Substitutions in a minibinder against BofA

The target was the SigmaK-factor processing regulatory protein BofA from Lachnospiraceae.

Target sequence: MEKLINICMRSILGIIAMYFINSALEKAGISLGVGINMFTVLTSGILGFPGLLALYGIGVYRFL

Starting binder sequence: PASLIERSIRFLTRVPARIRRKAEEHKGSSSRARLKEQLAENAAETITAAHFIVVAILLAAGVPNAEEVLDDFEEGIENIADIVEDIIDA

The predicted pose of the binder on its target:
Amino acid sequence: MEKLINICMRSILGIIAMYFINSALEKAGISLGVGINMFTVLTSGILGFPGLLALYGIGVYRFL
Amino acid sequence: PASLIERSIRFLTRVPARIRRKAEEHKGSSSRARLKEQLAENAAETITAAHFIVVAILLAAGVPNAEEVLDDFEEGIENIADIVEDIIDA
Repeated sequence: MEKLINICMRSILGIIAMYFINSALEKAGISLGVGINMFTVLTSGILGFPGLLALYGIGVYRFL
Repeated sequence: PASLIERSIRFLTRVPARIRRKAEEHKGSSSRARLKEQLAENAAETITAAHFIVVAILLAAGVPNAEEVLDDFEEGIENIADIVEDIIDA
């Protein structure tokens, strides 16, 4: 039960975080193609902040 | 570039600590107190990760307006932190 609540909280926070990160990067003229979808939400929820880091790391790699 | 790193360190020491401190003010053994603690920990971790990611990408890209973008981002994060603190108080 507590694990599920924690994953839900992290997913919601991850969605908000991805939105703000994407907005900030867009203002800088950077688009990494990291979207908010089932995969990215689940990754951020299950893995927490390491998941968020991994998603944007993959985005940077693909951009290069 | 050095000024961005110093700003990042100051922000990352200040804002997540504020959220954790707020949660400690409401610390208890009730179900509500435990949920507030989980929220505070998750929010602090997410804010730390989001700020680190934005700073790292801005430094790597070397954009001329990096300081302005970071200023706006930090303001947005502080607003979110305020909302989280309000939820903890409620």

All structures and binding effects described here were computed, not measured.

It seemed that D72E, placed in the starting binder, was inconsequential for predicted binding. D72, on the binder's third helix, formed a salt bridge with target K27. The longer glutamate kept that bridge and also lay against the lysine, but the added contact brought no clear benefit. The starting design remained the baseline.

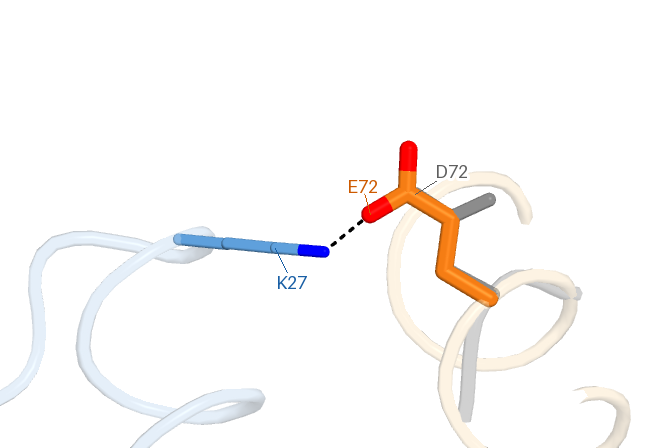
D72E beside target K27, with the old side chain in gray, the new one in orange and the target residue in blue. These views use one predicted model apiece and draw its polar contacts as dashes; a bond that most other predictions lack is treated as absent in the text.

The next mutant carried I57T and A60K, and was predicted to bind the target more readily. On the binder's second helix, I57 had rested against target L25, I30 and V60, and the smaller threonine kept only L25 and I30. A60 had made no steady contact, whereas lysine reached target V60 and L64, presumably using the nonpolar stretch of its long side chain. Binder A49 also picked up target L53. The longer reach at position 60 may have helped, though this mutant could not separate the two substitutions. Both went into the baseline.

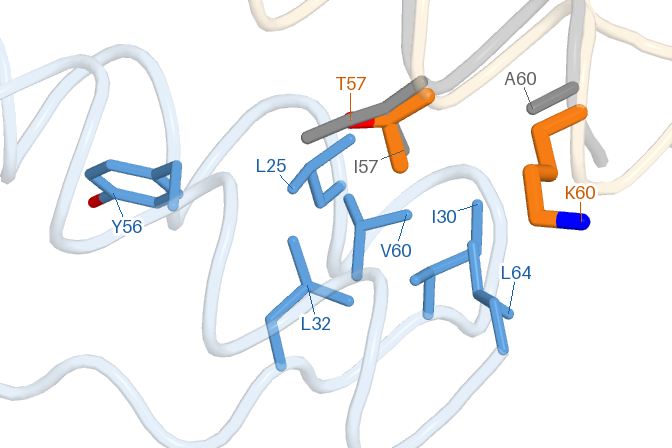
I57T and A60K with target L25, I30, V60, L64 and their neighbors.

With F73L, the modelled hold of the binder on the target was essentially unchanged. F73, on the third helix, covered target F20, I21 and A24. Leucine kept F20 and A24 but fell short of I21, and binder A49 lost target L53. A fairly large aliphatic side chain could apparently stand in for the ring. The baseline kept F73.

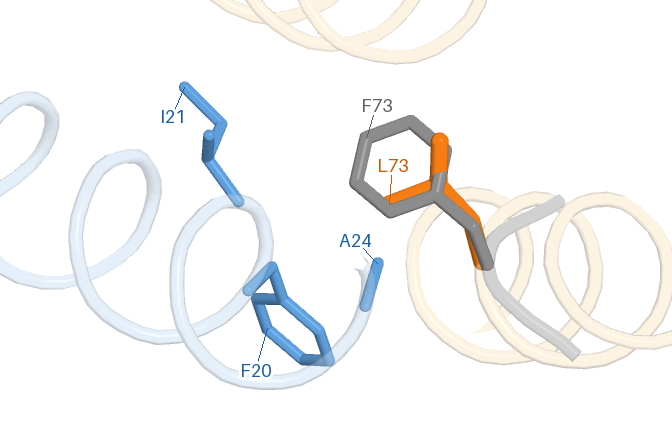
F73L with target F20, I21 and A24.

Looking at L39I with A49G, the computed binding verdict was unfavorable. Both positions lay on the second helix. Isoleucine at 39 turned a glancing contact with target M9 into a steady one. A49, however, had sat against target F49 and L53, while glycine only grazed F49, and binder E45 lost F49 as well. Glycine removes a methyl group and tends to destabilize helices, which made A49G the likelier cause. Neither substitution was kept.

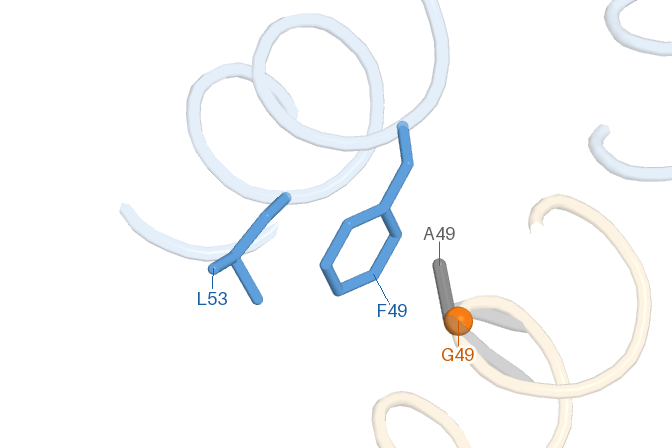
A49G with target F49 and L53.

For L39V, E45Q, A50Q and I53W together, predicted binding was far lower. The mutant could not be placed reliably on the target, so its contacts were unknown. In the baseline these second-helix positions all faced nonpolar residues: L39 brushed target M9, E45 lay along target F49, A50 met target I21, and I53 nestled among target I21, L52, L53 and Y56. A bulky tryptophan and a polar glutamine at 50 may have disrupted that close fit, but no single substitution could be blamed. The baseline stood.

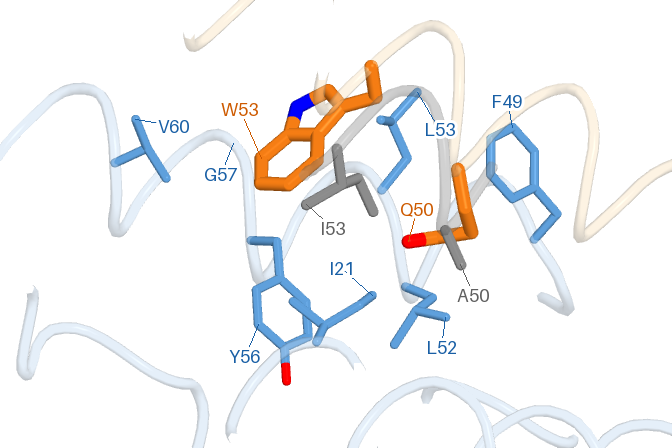
I53W and A50Q with nearby target residues, including I21, L52, L53 and Y56.

The combination of L35N, A50S, K60A and N65M appeared strongly unfavorable to predicted binding. Again no dependable arrangement of the complex emerged. In the baseline, L35 had contacted target I5, A50 target I21, and K60 target V60 and L64, while loop residue N65 hydrogen-bonded to the backbone of target K27. The substitutions put polar groups at nonpolar contacts, shortened position 60 and removed the amide at 65, and any of these could have contributed. The mutant was dropped.

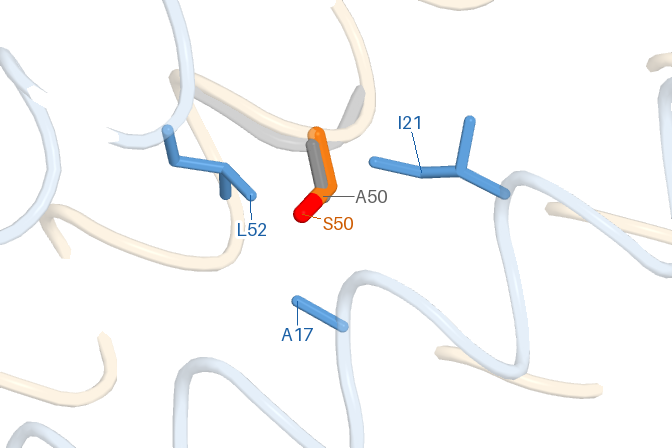
A50S with target A17, I21 and L52.

Given S3E, V63P, D71E and D86E, the binder was expected to bind more readily. Position 3 on the first helix and positions 71 and 86 on the third had no steady target contact before or after. In the loop between the second and third helices, V63 had touched target A28 and I30, and proline kept only A28. Elsewhere, binder I77 gained target F20. The contacts did not clearly explain the improvement. Proline may have stiffened the loop, and glutamate generally suits a helix better than serine or aspartate does. All four substitutions joined the baseline.

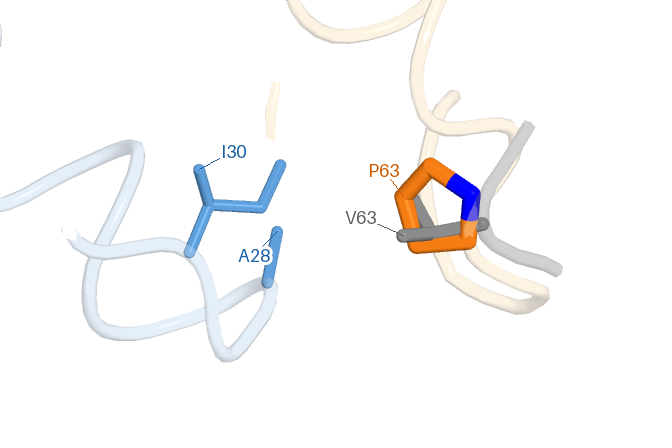
V63P with target A28 and I30.

With A49G and T57I, the binder's predicted hold loosened. Glycine at 49 again gave up target L53 and most of its contact with target F49. Isoleucine at 57 added target L32, Y56 and V60 to L25 and I30, and binder I53 gained target F49. Against that, binder N42 lost its packing with target R10, E45 with target F49, and A61 with target L64. Broader contact at 57 was therefore no guarantee of a better design. A49G had now appeared in two poorer mutants, which pointed to the glycine without proving it responsible. Neither substitution was carried forward.

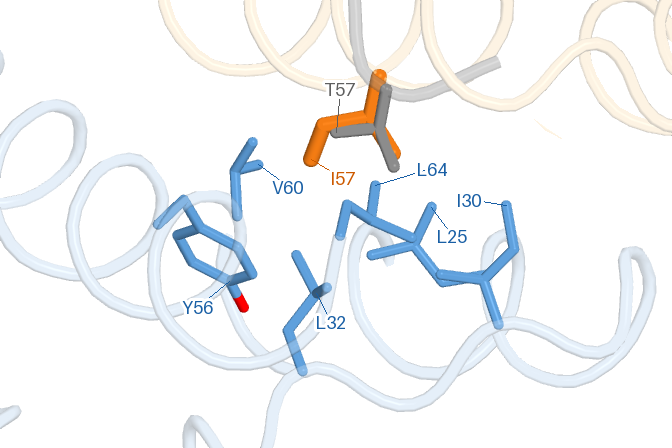
T57I with target L25, I30, L32, Y56, V60 and L64.

On E45Y with A61F, the computed verdict was strongly unfavorable. E45 had lain against target F49, which tyrosine only skimmed. At the end of the second helix, A61 had fitted against target I30 and L64. Phenylalanine kept I30 and reached target L32, V60 and F63, but left L64. Binder A49 also lost target L53, and I77 lost target F20. The larger rings may have shifted the binder's seating enough to cost it contacts farther away. The baseline was retained.

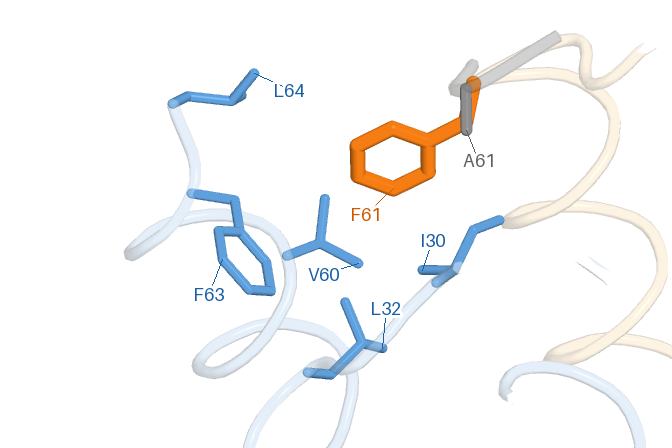
A61F with target I30, L32, V60, F63 and L64.

For I53V with K60W, modelled binding was much lower. Valine at 53, one carbon smaller than isoleucine, kept target I21 and Y56 but no longer reached target L52 and L53. Tryptophan at 60 met target V60 and L64, as lysine had. Binder A49, A61 and I77 lost target L53, L64 and F20, respectively. An underfilled pocket at 53 and crowding at 60 were both plausible causes. Neither substitution was kept.

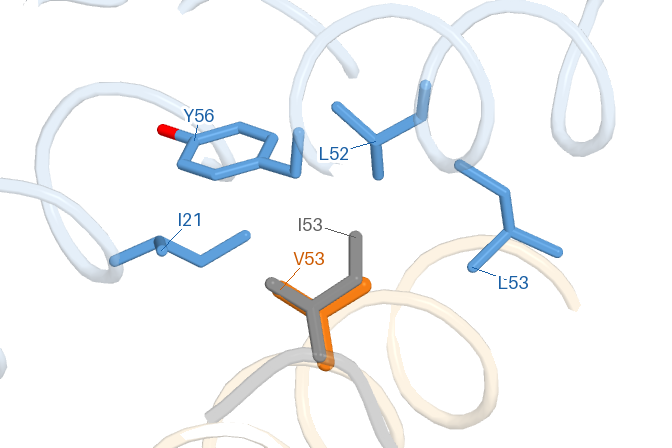
I53V with target I21, L52, L53 and Y56.

It seemed that S29P, placed alone in the baseline, was favorable to predicted binding. The position lay in the loop between the binder's first and second helices, and neither serine nor proline made steady contact with the target, so contacts offered no explanation. Proline restricts the backbone and may have steadied the turn leading into the main binding helix. This mutant became the baseline.

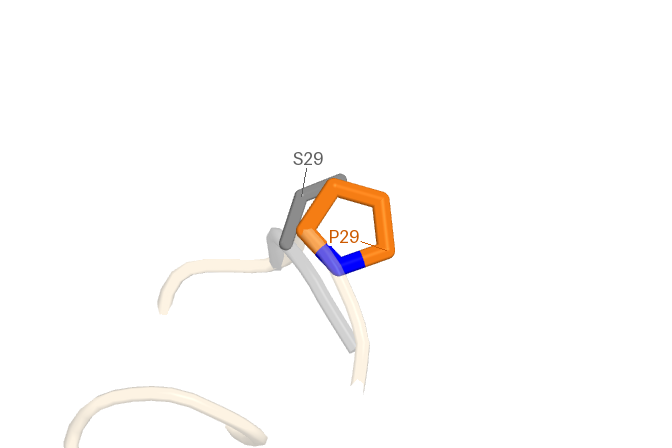
S29P, with no target residue close enough to be drawn.

D72E was then tried in this baseline, and the binder was predicted to bind about as before. Glutamate once more preserved the salt bridge with target K27 and added some packing against it. Either acidic side chain seemed able to serve, and D72 stayed.

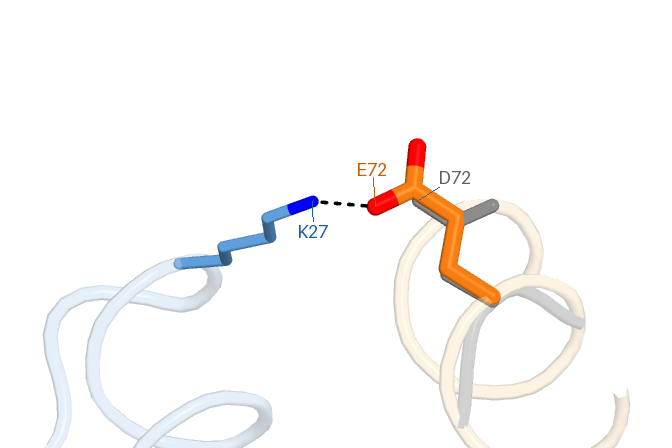
D72E with target K27.

With F52A and F73A, the modelled hold loosened sharply. F52, on the second helix, had leaned on target L53, and alanine there made no steady contact. Alanine at 73 kept target F20 but lost I21 and A24. Binder A43 also lost target L13 and I80 lost target F20, while T57 gained target L32. Since leucine had been tolerated at 73, the damage probably came from removing so much nonpolar bulk at one or both sites. The baseline kept both phenylalanines.

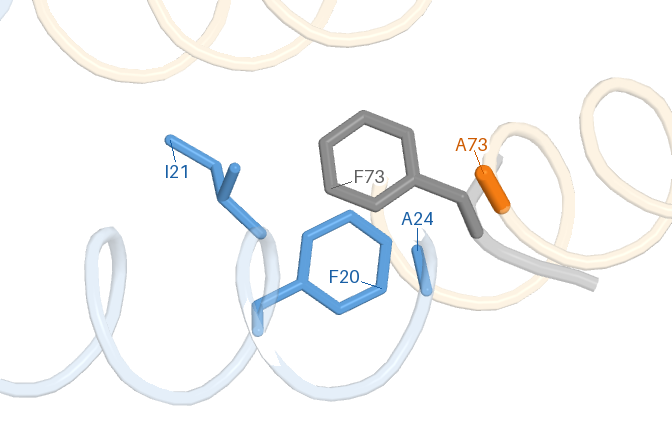
F73A with target F20, I21 and A24.

Looking at L39F, A43E, A61M and G76L, the predicted binding verdict was heavily unfavorable. Phenylalanine at 39 made only marginal contact with target M9, where leucine had sat steadily. Glutamate at 43 still met target L13, but brought a charge to that nonpolar spot. Methionine at 61 kept target I30 and traded L64 for F63, much as phenylalanine had. Leucine at 76 settled against target F20, which glycine had scarcely reached, and binder I77 lost that ring. Binder Q38 and A49 also lost target M9 and L53, respectively. Every substitution added bulk, so crowding was a reasonable inference. None was adopted.

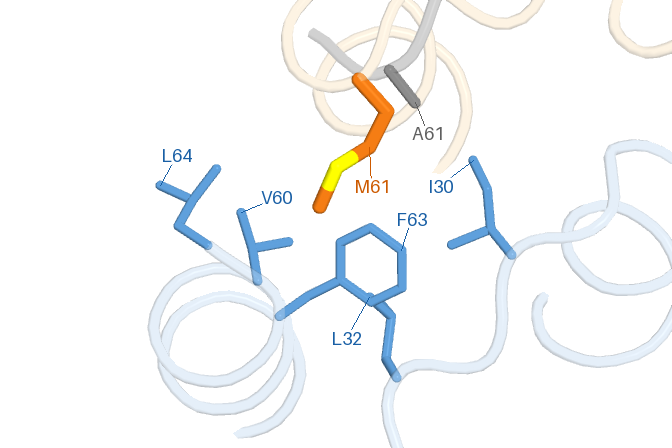
A61M with target I30, L32, V60, F63 and L64.

For P29S, F52E, K60L and P63V, computed binding was far lower. Glutamate at 52 lost the contact with target L53, a poor partner for a charged group. Leucine at 60 lost target L64 and only grazed V60, and valine at 63 touched target I30 instead of A28. Binder A61 lost target L64, and I77 lost target F20. Position 29 still made no steady contact, though serine there undid an earlier gain. The share of each substitution could not be resolved, and the baseline stood.

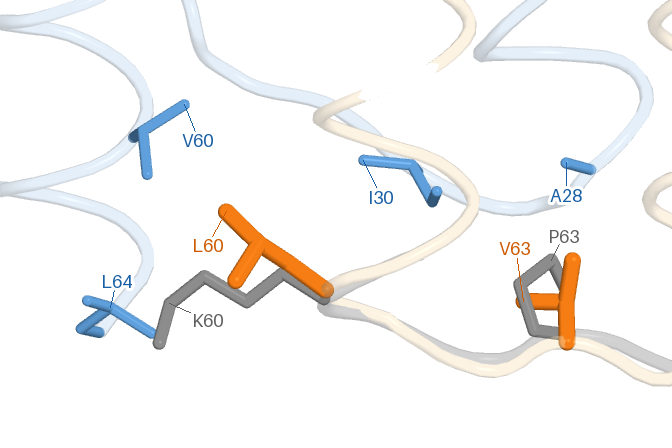
P63V and K60L with target A28, I30, V60 and L64.

L35M with K60L appeared very unfavorable to predicted binding. Near the start of the second helix, L35 had fitted against target I5 and M9, and methionine only brushed them. Near the other end, leucine at 60 again missed target L64 and hardly reached V60. Binder A49, A61 and I77 lost target L53, L64 and F20, respectively. Both new side chains were hydrophobic, which suggested that shape and reach mattered too, at one or both ends of this helix. The mutant was discarded.

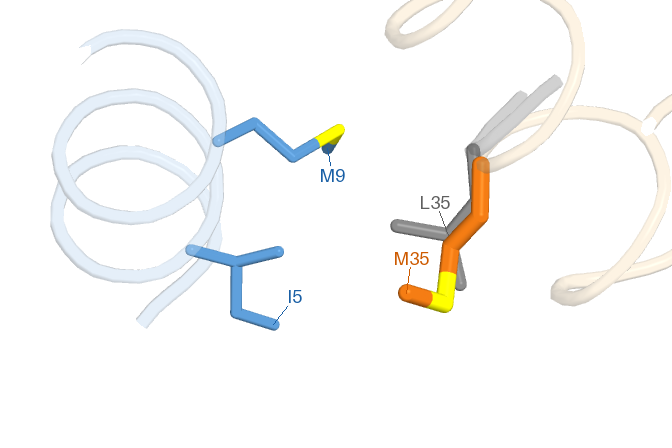
L35M with target I5 and M9.

Carrying I9V and D72E, the binder was expected to bind much as before. Position 9, on the first helix, had no steady target contact with either side chain. Glutamate at 72 maintained the salt bridge with target K27, in line with the other D72E mutants. The baseline was left as it was.

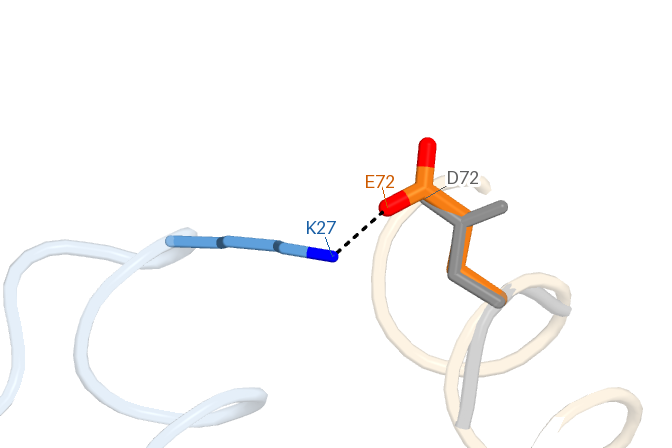
D72E next to target K27.

With R34H, Q38I, T46W and V54N, the predicted hold loosened greatly. No trustworthy placement of the mutant was obtained, leaving only the old contacts to go on. Along the second helix, R34 had formed a salt bridge with target E2, while Q38, T46 and V54 had rested on target M9, L13 and I21, respectively. Histidine is shorter than arginine and mostly uncharged, tryptophan is much larger than threonine, and asparagine is polar where valine is not. Any of these mismatches could have mattered, and none of the substitutions was kept.

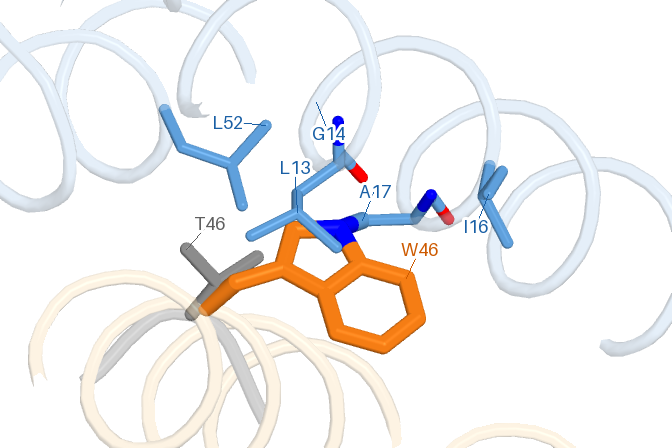
T46W with target L13, G14, I16, A17 and L52.

The best design overall was the baseline established by S29P, which differed from the start by S3E, S29P, I57T, A60K, V63P, D71E and D86E. It was predicted to bind far better than the starting design, and its interface was modelled with confidence.

Final binder sequence: PAELIERSIRFLTRVPARIRRKAEEHKGPSSRARLKEQLAENAAETITAAHFIVVATLLKAGPPNAEEVLEDFEEGIENIADIVEEIIDA

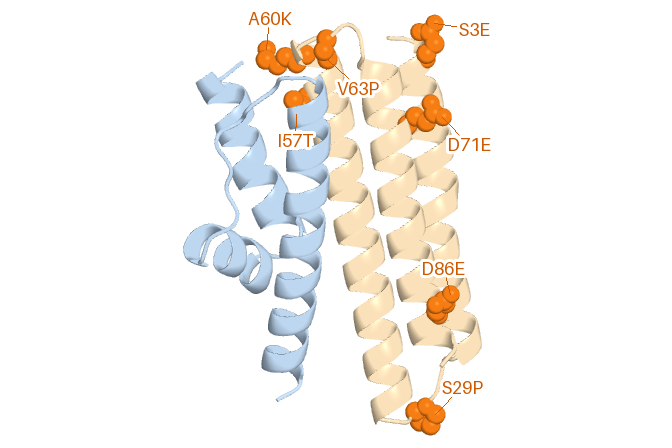
The whole final complex, with the target in pale blue, the binder in pale orange and the side chains that differ from the start as orange spheres.

The predictions favored a binder that laid its second and third helices along a mostly nonpolar target surface, with side chains closely matched in size. At the center, binder I53 sat among target I21, L52, L53 and Y56, supported by F52 on target L53 and V54 on target I21. Small residues occupied the close approaches: A43 and T46 at target L13, A49 at target F49 and L53, A50 at target I21, and A61 at target I30 and L64. Toward the ends of the second helix, the favored designs had L35 against target I5 and M9, and T57 together with a long K60 that reached target V60 and L64. On the third helix, either phenylalanine or leucine served at 73, with I77 and I80 also covering target F20.

The favored polar contacts were binder R34 with target E2, N42 with target N6, N65 with the backbone of target K27, and either acidic residue at 72 with that lysine's side chain. Proline was favored in the binder's loops, on its own at 29 and as part of a group at 63.

The predictions disfavored mutants with glycine at binder position 49, reduced nonpolar bulk at 52 or 53, alanine at 73, or leucine or tryptophan at 60. They also disfavored those with large side chains at the close approaches, tryptophan at 53, or new polar groups at 35, 43, 50, 52 or 54. All of these substitutions were made in combinations, so the evidence against any one of them was less certain than the overall pattern.